# Nanobody side chains against a Sagittula protein

The target was a putative secreted protein from Sagittula, possibly a single domain of it: MRQAWILTLVIPALAACQPVPDARDPAPVCAAGQFAGLVGQPVAEAAVVPEPKRIIRPGDMITEDYRLDRTNVYLDAQDVITTLKCG

The starting binder was this nanobody, numbered sequentially along its chain: QVQLQESGGGLVQSGGSLRLSCAASRNIGDFLLIGWYRQAPGNQRELVASIFRSGKTYYVDSVKGRFTISRDIAENTVYLQMNSLNPEDTAVYYCKGLLLIGGLILHYWGKGTQVTVSS

Structure prediction before any mutation:
């Protein structure tokens, strides 16, 4: 009897469905709320805002990608912080 | 109560040097940043230099290479070494600290110290 070699396919356990996080799991959030007190300050102070972040000046083209964890720091024409928003 | 107290201002001739000190009433390692601002008569208060909690520093272009910000955590003091002073550096210099307390950004200012640079 010729024994056919048994290819033991170790099928990696497919993580087919992860449970949906319940309402008590914190969603990833950006730092905009925590750092809202920077409004009115010069752009140099935005260095205290945690990554991921981006600095947005008047007329900048911003990407359409939305990142819940990214803090957008908006400036006026004098490089003064005007608004912080997630995105 | 958080307090910042500046010292070391005075009158100096053009080309001279001064060292400003900003003494804090709490551990300076707790501040997100401590910085120096200055205000000449008739002008808005402007940023000069900052030192961040990480130890990273920032300088405005007009003072780069002449001014150095540093800190001594054991003495709870931030310093501004000002070299090659010129009359345009004449101003009241203010220490400013930034804290995050209870989820809020809080700003603290010293009373200021006068720096006068004569020609």
């Amino acid at each position: 009897m010729r024994q056919a070699w048994i290819l033991t396919l170790v099928i990696p356990a497919l993580a087919a469905c992860q449970p949906v996080p319940d309402a008590r799991d914190p969603a990833p959030v950006c730092a905009a709320g925590q750092f809202a007190g920077l409004v009115g300050q010069p752009v140099a102070e935005a260095a205290v805002v945690p990554e991921p972040k981006r600095i947005i000046r008047p007329g900048d083209m911003i990407t359409e990608d939305y990142r819940l964890d990214r803090t957008n720091v908006y400036l006026d024409a004098q490089d003064v912080i005007t608004t912080l928003k997630c995105g | 109560q958080v307090q910042l107290q500046e010292s070391g201002g005075g009158l100096v001739q053009s080309g001279g040097s001064l060292r400003l000190s900003c003494a804090a009433s709490r551990n300076i390692g707790d501040f997100l940043l401590i910085g120096w601002y200055r205000q000449a008569p008739g002008n808005q208060r402007e940023l000069v230099a900052s030192i961040f909690r990480s130890g990273k520093t920032y300088y405005v272009d007009s003072v780069k290479g002449r001014f150095t910000i540093s800190r001594d955590i054991a003495e709870n003091t931030v310093y501004l070494q000002m070299n090659s002073l010129n009359p345009e550096d004449t101003a009241v210099y203010y220490c400013k600290g930034l804290l995050l307390i209870g989820g809020l950004i809080l700003h603290y200012w010293g009373k200021g110290t006068q720096v006068t640079v004569s020609s």

All structures and effects on binding described here came from a prediction model, not from laboratory measurements.

## Around the target's Q41 and E45

The first variant, L33->Q in the nanobody's CDR1, was predicted to bind far worse than the starting design. The leucine had rested against the target's E45 and V48, and with glutamine the model found no reliable arrangement of the complex. A polar amide is probably a poor partner for the valine and the nonpolar stem of the glutamate.

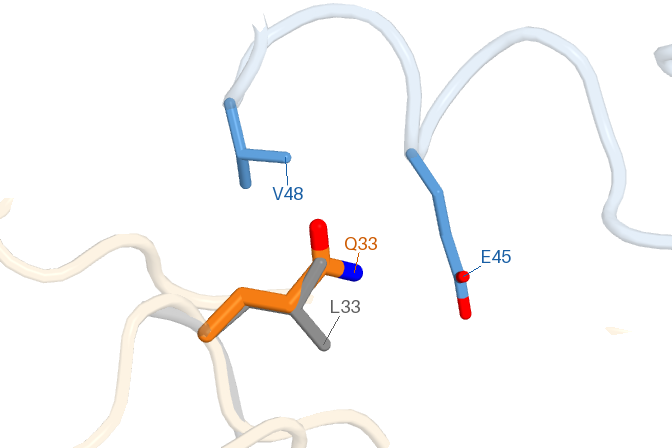
L33->Q overlaid on the earlier pose beside target E45 and V48, with the old side chain gray, the new one orange and target residues blue. Each close-up shows one of several predicted models, with close polar atoms joined by dashes; the text counts only contacts that most of the models share.

In CDR3, H107->N ranked worse than the starting design. Histidine had hydrogen bonded to the backbone of target G37 while lying against target Q41. The smaller asparagine kept the bond but lost the packing, which may explain the drop. A new backbone hydrogen bond between binder I105 and target Q34 did not make up for it.

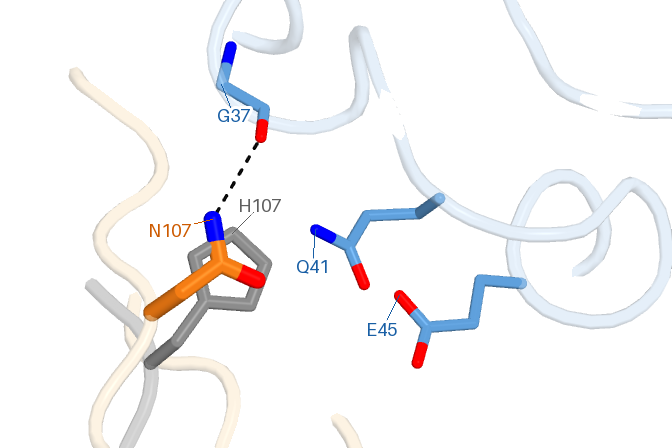
H107->N with target G37, Q41 and E45.

H107->I was predicted to bind better and became the best design so far. Isoleucine made the opposite trade, giving up the bond to target G37 and keeping the contact with Q41. The backbone bond from binder I105 to target Q34 appeared here too, so it could not by itself explain the different outcomes. Covering Q41 with a nonpolar side chain seemed to be worth more than bonding to G37.

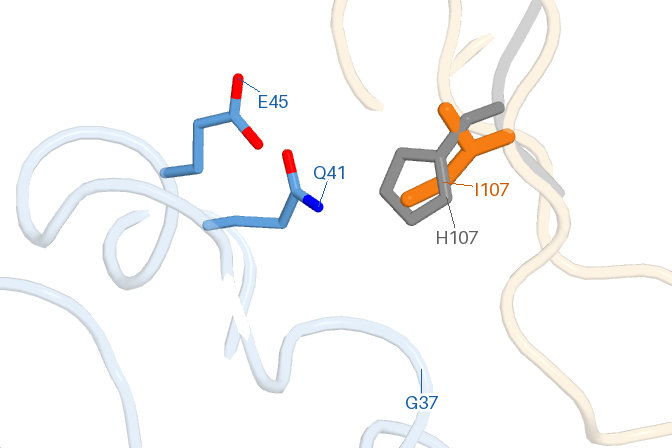
H107->I with target G37, Q41 and E45.

K96->R, at the base of CDR3, was predicted to destabilize the complex severely. Lysine had formed a hydrogen bond with target Q41 and a salt bridge with E45, whereas the arginine variant had no dependable pose. Both residues are positive, so the trouble may have been the longer reach and broader tip of arginine.

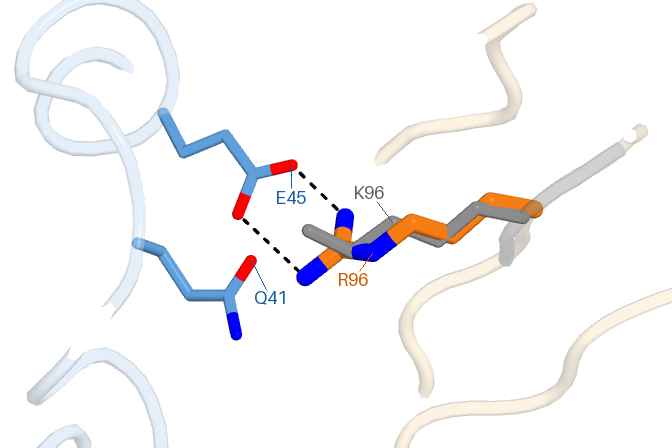
K96->R with target Q41 and E45.

## Loop positions off the contact surface

G102->R ranked about level with the best design so far and was not kept. Neither residue made lasting contact with the target from this CDR3 position, so the added charge apparently had nothing to act on.

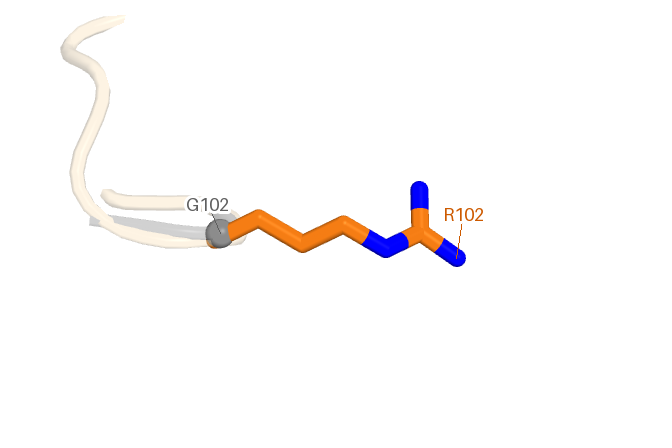
G102->R, with no target residue near enough to be drawn.

The next variant combined G29->L in CDR1 with L106->Q in CDR3. It scored above the best design so far, and both substitutions were carried forward. Neither position touched the target consistently before or after, so the contacts did not explain the gain, and it could not be assigned to either substitution.

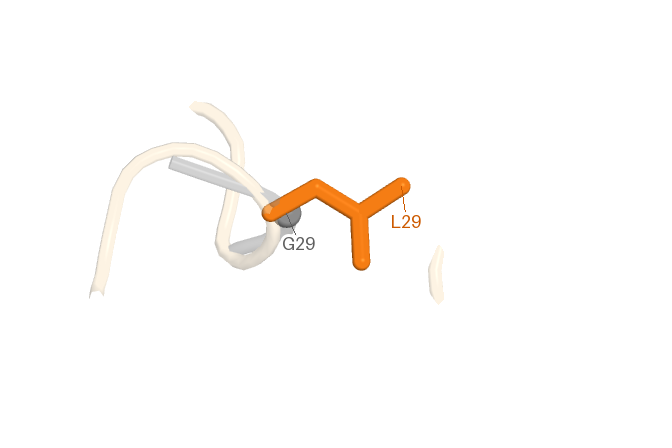
G29->L, with no target residue near enough to be drawn.

## Along the target's helices

Together, L33->R and I105->N were predicted to bind far more weakly. Binder L33 had covered target E45 and V48, while I105 in CDR3 had lain against F35 and G37 and shared a backbone hydrogen bond with Q34. With polar residues at both positions, the model could not place the nanobody with confidence. The earlier result with glutamine made position 33 a suspect, but either substitution could have done the damage.

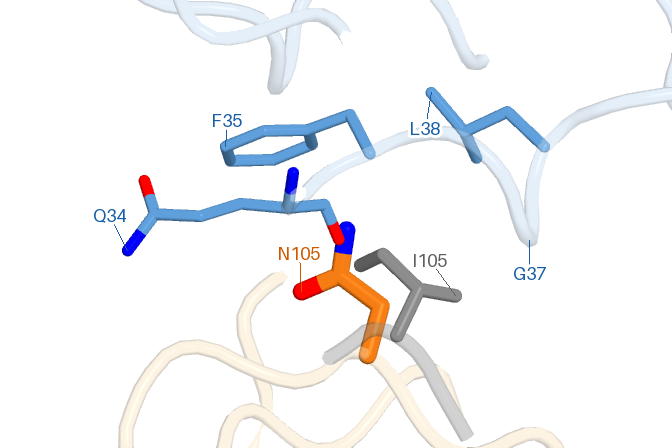
I105->N overlaid on the earlier pose, with target Q34, F35, G37 and L38.

L98->F, also in CDR3, scored far below the best design so far. In that design the leucine touched target L38, and phenylalanine extended the contact to E45 and V48. Meanwhile, the nanobody's framework residue Y37 lost its packing against target P42. The rigid ring may have been too bulky for the space and shifted its neighbors, a reminder that touching more of the target need not mean fitting it better.

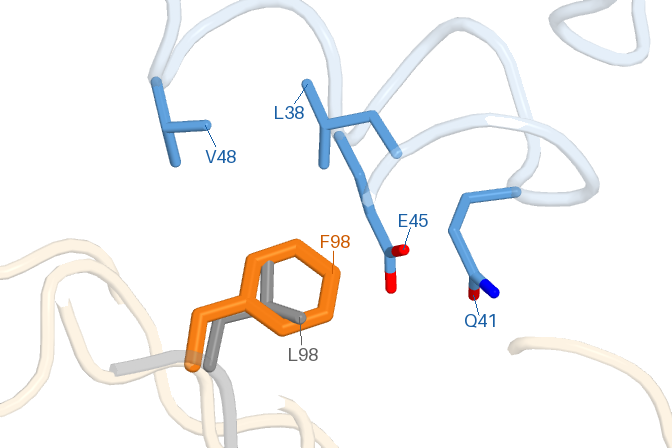
L98->F with target L38, Q41, E45 and V48.

I105->L was predicted to stabilize the complex and became the best design so far. Leucine preserved the backbone bond to target Q34 and the packing on F35 and G37, and it also reached L38. Binder L100 came to rest on target F35 as well. Leucine branches one carbon farther from the backbone than isoleucine does, and that shape probably suited this hydrophobic patch better.

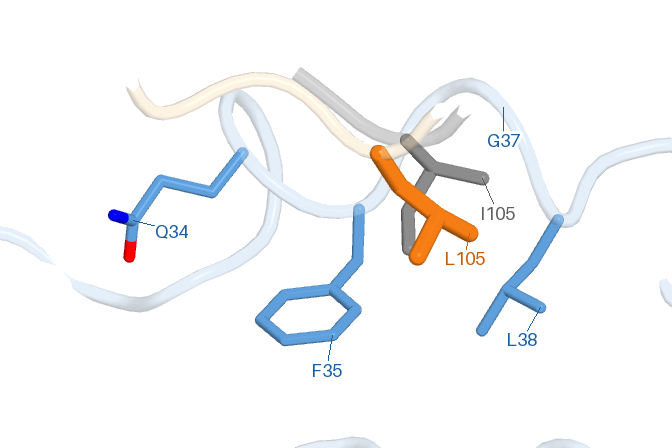
I105->L with target Q34, F35, G37 and L38.

Next door, L104->Y left the predicted binding essentially unchanged and was set aside. Leucine had only grazed target G33 and Q34. Tyrosine settled against both, and the backbone of binder G103 gained a hydrogen bond to Q34. These additions seem to have been too peripheral to matter much.

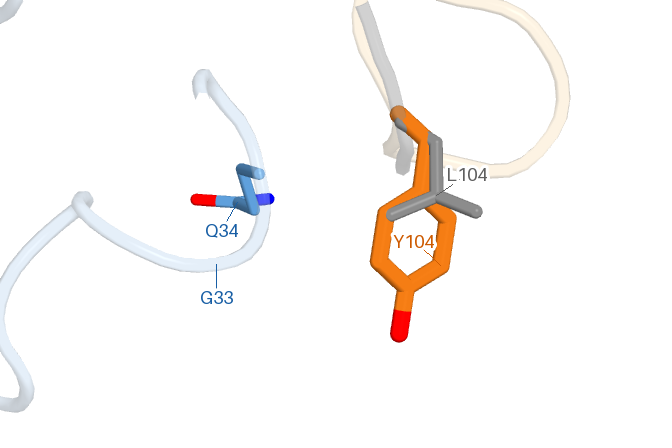
L104->Y with target G33 and Q34.

I107->N ranked worse than the best design so far. As before, asparagine bonded to the backbone of target G37 and gave up the packing on Q41, and this time binder L105 also lost touch with G37. The result supported the inference that position 107 contributed more through packing than through that hydrogen bond.

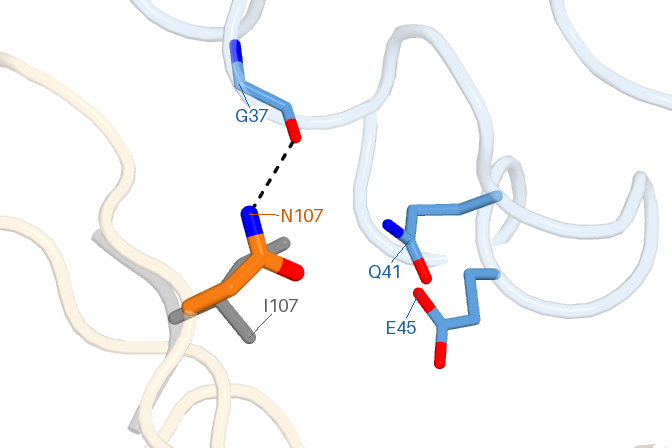
I107->N with target G37, Q41 and E45.

## The target's A44 to V48 and the neighboring Q41

In CDR2, Y58->W scored about the same as the best design so far and was not adopted. Both rings lay against target A44. Tryptophan found no new partner, and a small alanine presumably offered little extra surface for a larger ring to cover.

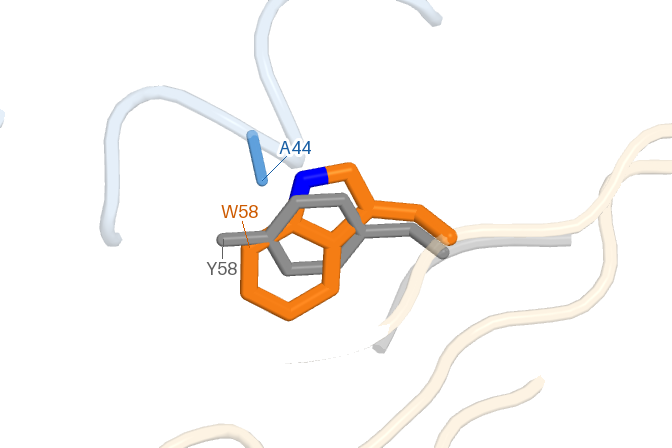
Y58->W with target A44.

Another CDR2 substitution, F52->L, was predicted to bind about equally well, so phenylalanine stayed. The ring had spanned target A47 and V48, while leucine reached only A47, and binder K96 picked up packing against target E45. The contact between position 52 and V48 appeared to be dispensable.

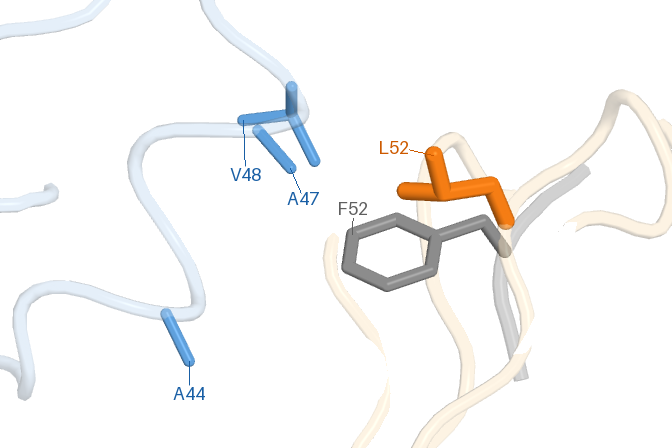
F52->L with target A44, A47 and V48.

F52->Y also ranked alongside the best design so far without replacing it. Tyrosine held on to target A47 and V48 and added a hydrogen bond to the backbone of A44, while the backbone of binder G103 bonded to target Q34. Such bonds can bring little net gain when the same groups could otherwise bond to water, which may have been the case here.

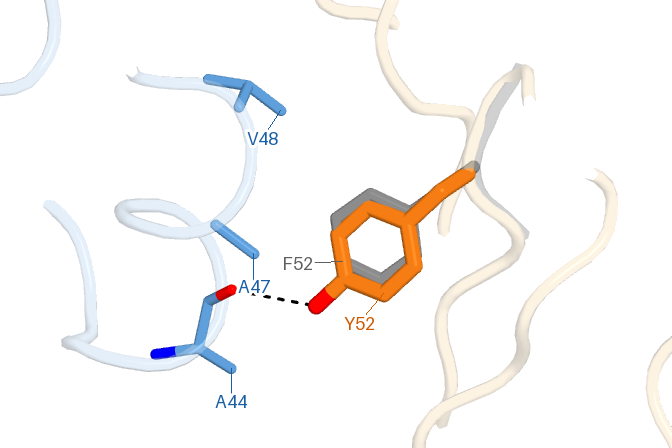
F52->Y with target A44, A47 and V48.

Pairing F52->Y with L99->I in CDR3 made no clear difference to predicted binding, and neither was kept. Tyrosine again added the bond to target A44 while retaining the ring's contacts with A47 and V48, and binder K96 gained packing on target E45. Position 99 had no persistent target contact as either leucine or isoleucine, consistent with a neutral swap.

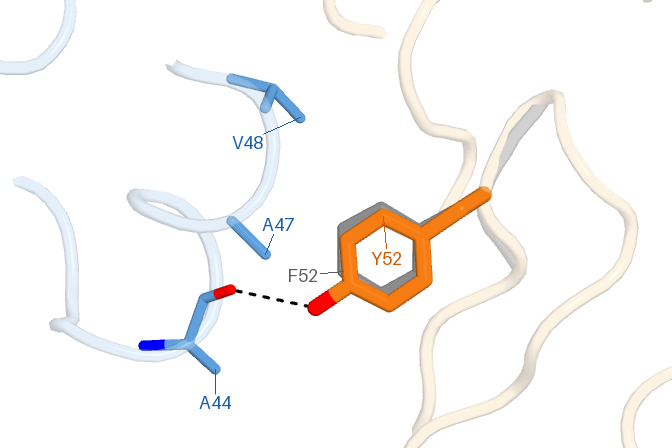
F52->Y, from the variant that also carried L99->I, with target A44, A47 and V48.

The combination of K96->S and I107->L was predicted to bind much worse. The lysine had engaged target Q41 and E45, the isoleucine had packed against Q41, and the variant yielded no trustworthy pose. Serine is short and uncharged and cannot form the salt bridge, which made it the likelier cause. However, leucine at 107 was not tested alone, so its share remained unknown.

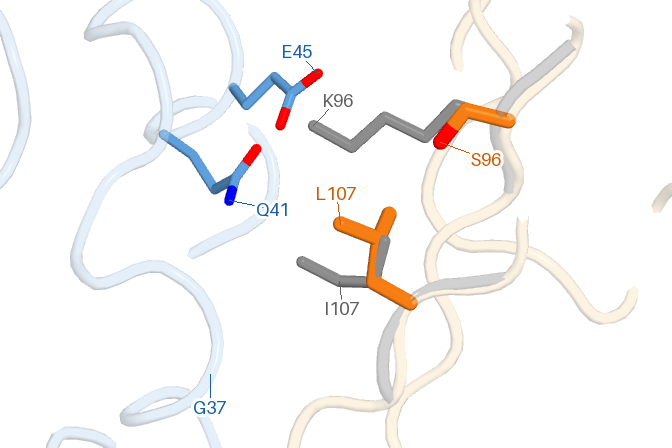
K96->S and I107->L overlaid on the earlier pose, with target G37, Q41 and E45.

F52->E scored roughly level with the best design so far and was not carried forward. Glutamate lost the contact with target V48 and only brushed A47, while binder K96 again gained packing on target E45. Since aromatic, aliphatic and acidic residues all ranked alike here, position 52 probably contributed little to predicted binding.

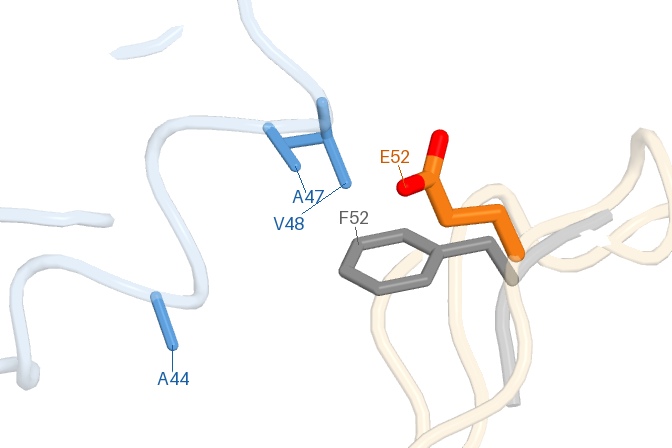
F52->E with target A44, A47 and V48.

K96->R, tried again on the best design so far, ranked far worse. This time the model did place the arginine, which reproduced both the hydrogen bond to target Q41 and the salt bridge with E45. Binder L98, which had by then come to pack on target E45, lost that contact. Crowding by the larger side chain was plausible, although the contacts alone hardly explained so large a drop.

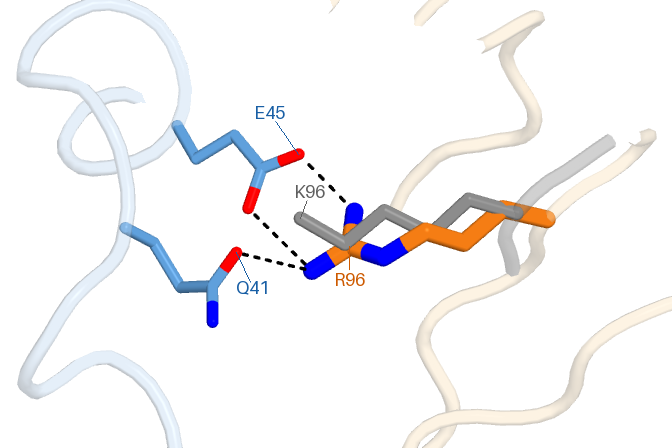
K96->R with target Q41 and E45.

## The whole interface

The best design overall carried G29->L, I105->L, L106->Q and H107->I. It was predicted to bind far better than the starting nanobody, and the model was confident in its interface.

Its sequence was: QVQLQESGGGLVQSGGSLRLSCAASRNILDFLLIGWYRQAPGNQRELVASIFRSGKTYYVDSVKGRFTISRDIAENTVYLQMNSLNPEDTAVYYCKGLLLIGGLLQIYWGKGTQVTVSS

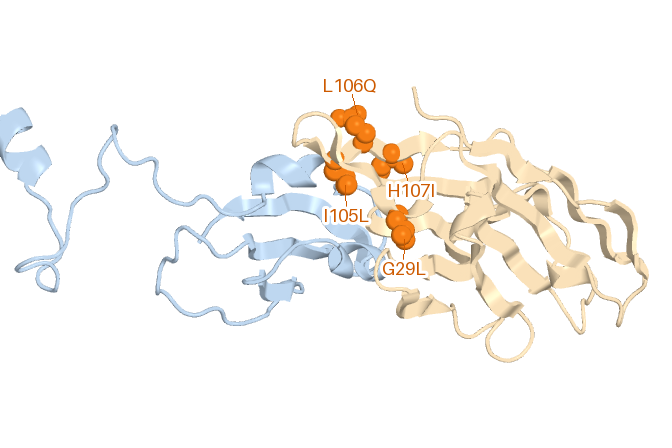
The final complex, with the target pale blue, the binder pale orange and the side chains that differ from the start shown as orange spheres.

The predictions favored a binder that pairs a closely fitted polar center with aliphatic packing around it. At that center, binder K96 engaged target Q41 and E45, and framework Y37 also hydrogen bonded to E45. Position 96 appeared to need lysine specifically, since even arginine fared badly. Beside it, leucines at 33 and 98 covered target E45 and V48.

Toward the target's Q34 to L38, the predictions preferred leucine at binder position 105, bonded through its backbone to Q34 and packed on F35, G37 and L38. Isoleucine at 107 was the best residue tried against target Q41. Binder L32 and L100 added cover for target F35, and framework L47 rested on target P42, though none of these three was varied. Positions 52, 58, 99, 102 and 104 tolerated the substitutions tried, and the pair L29 and Q106 helped for reasons the contacts did not reveal.

The changes to avoid, according to the predictions, were a polar residue at 33, replacement of the lysine at 96, a bulky ring at 98, and trading the packing at 107 for a hydrogen bond.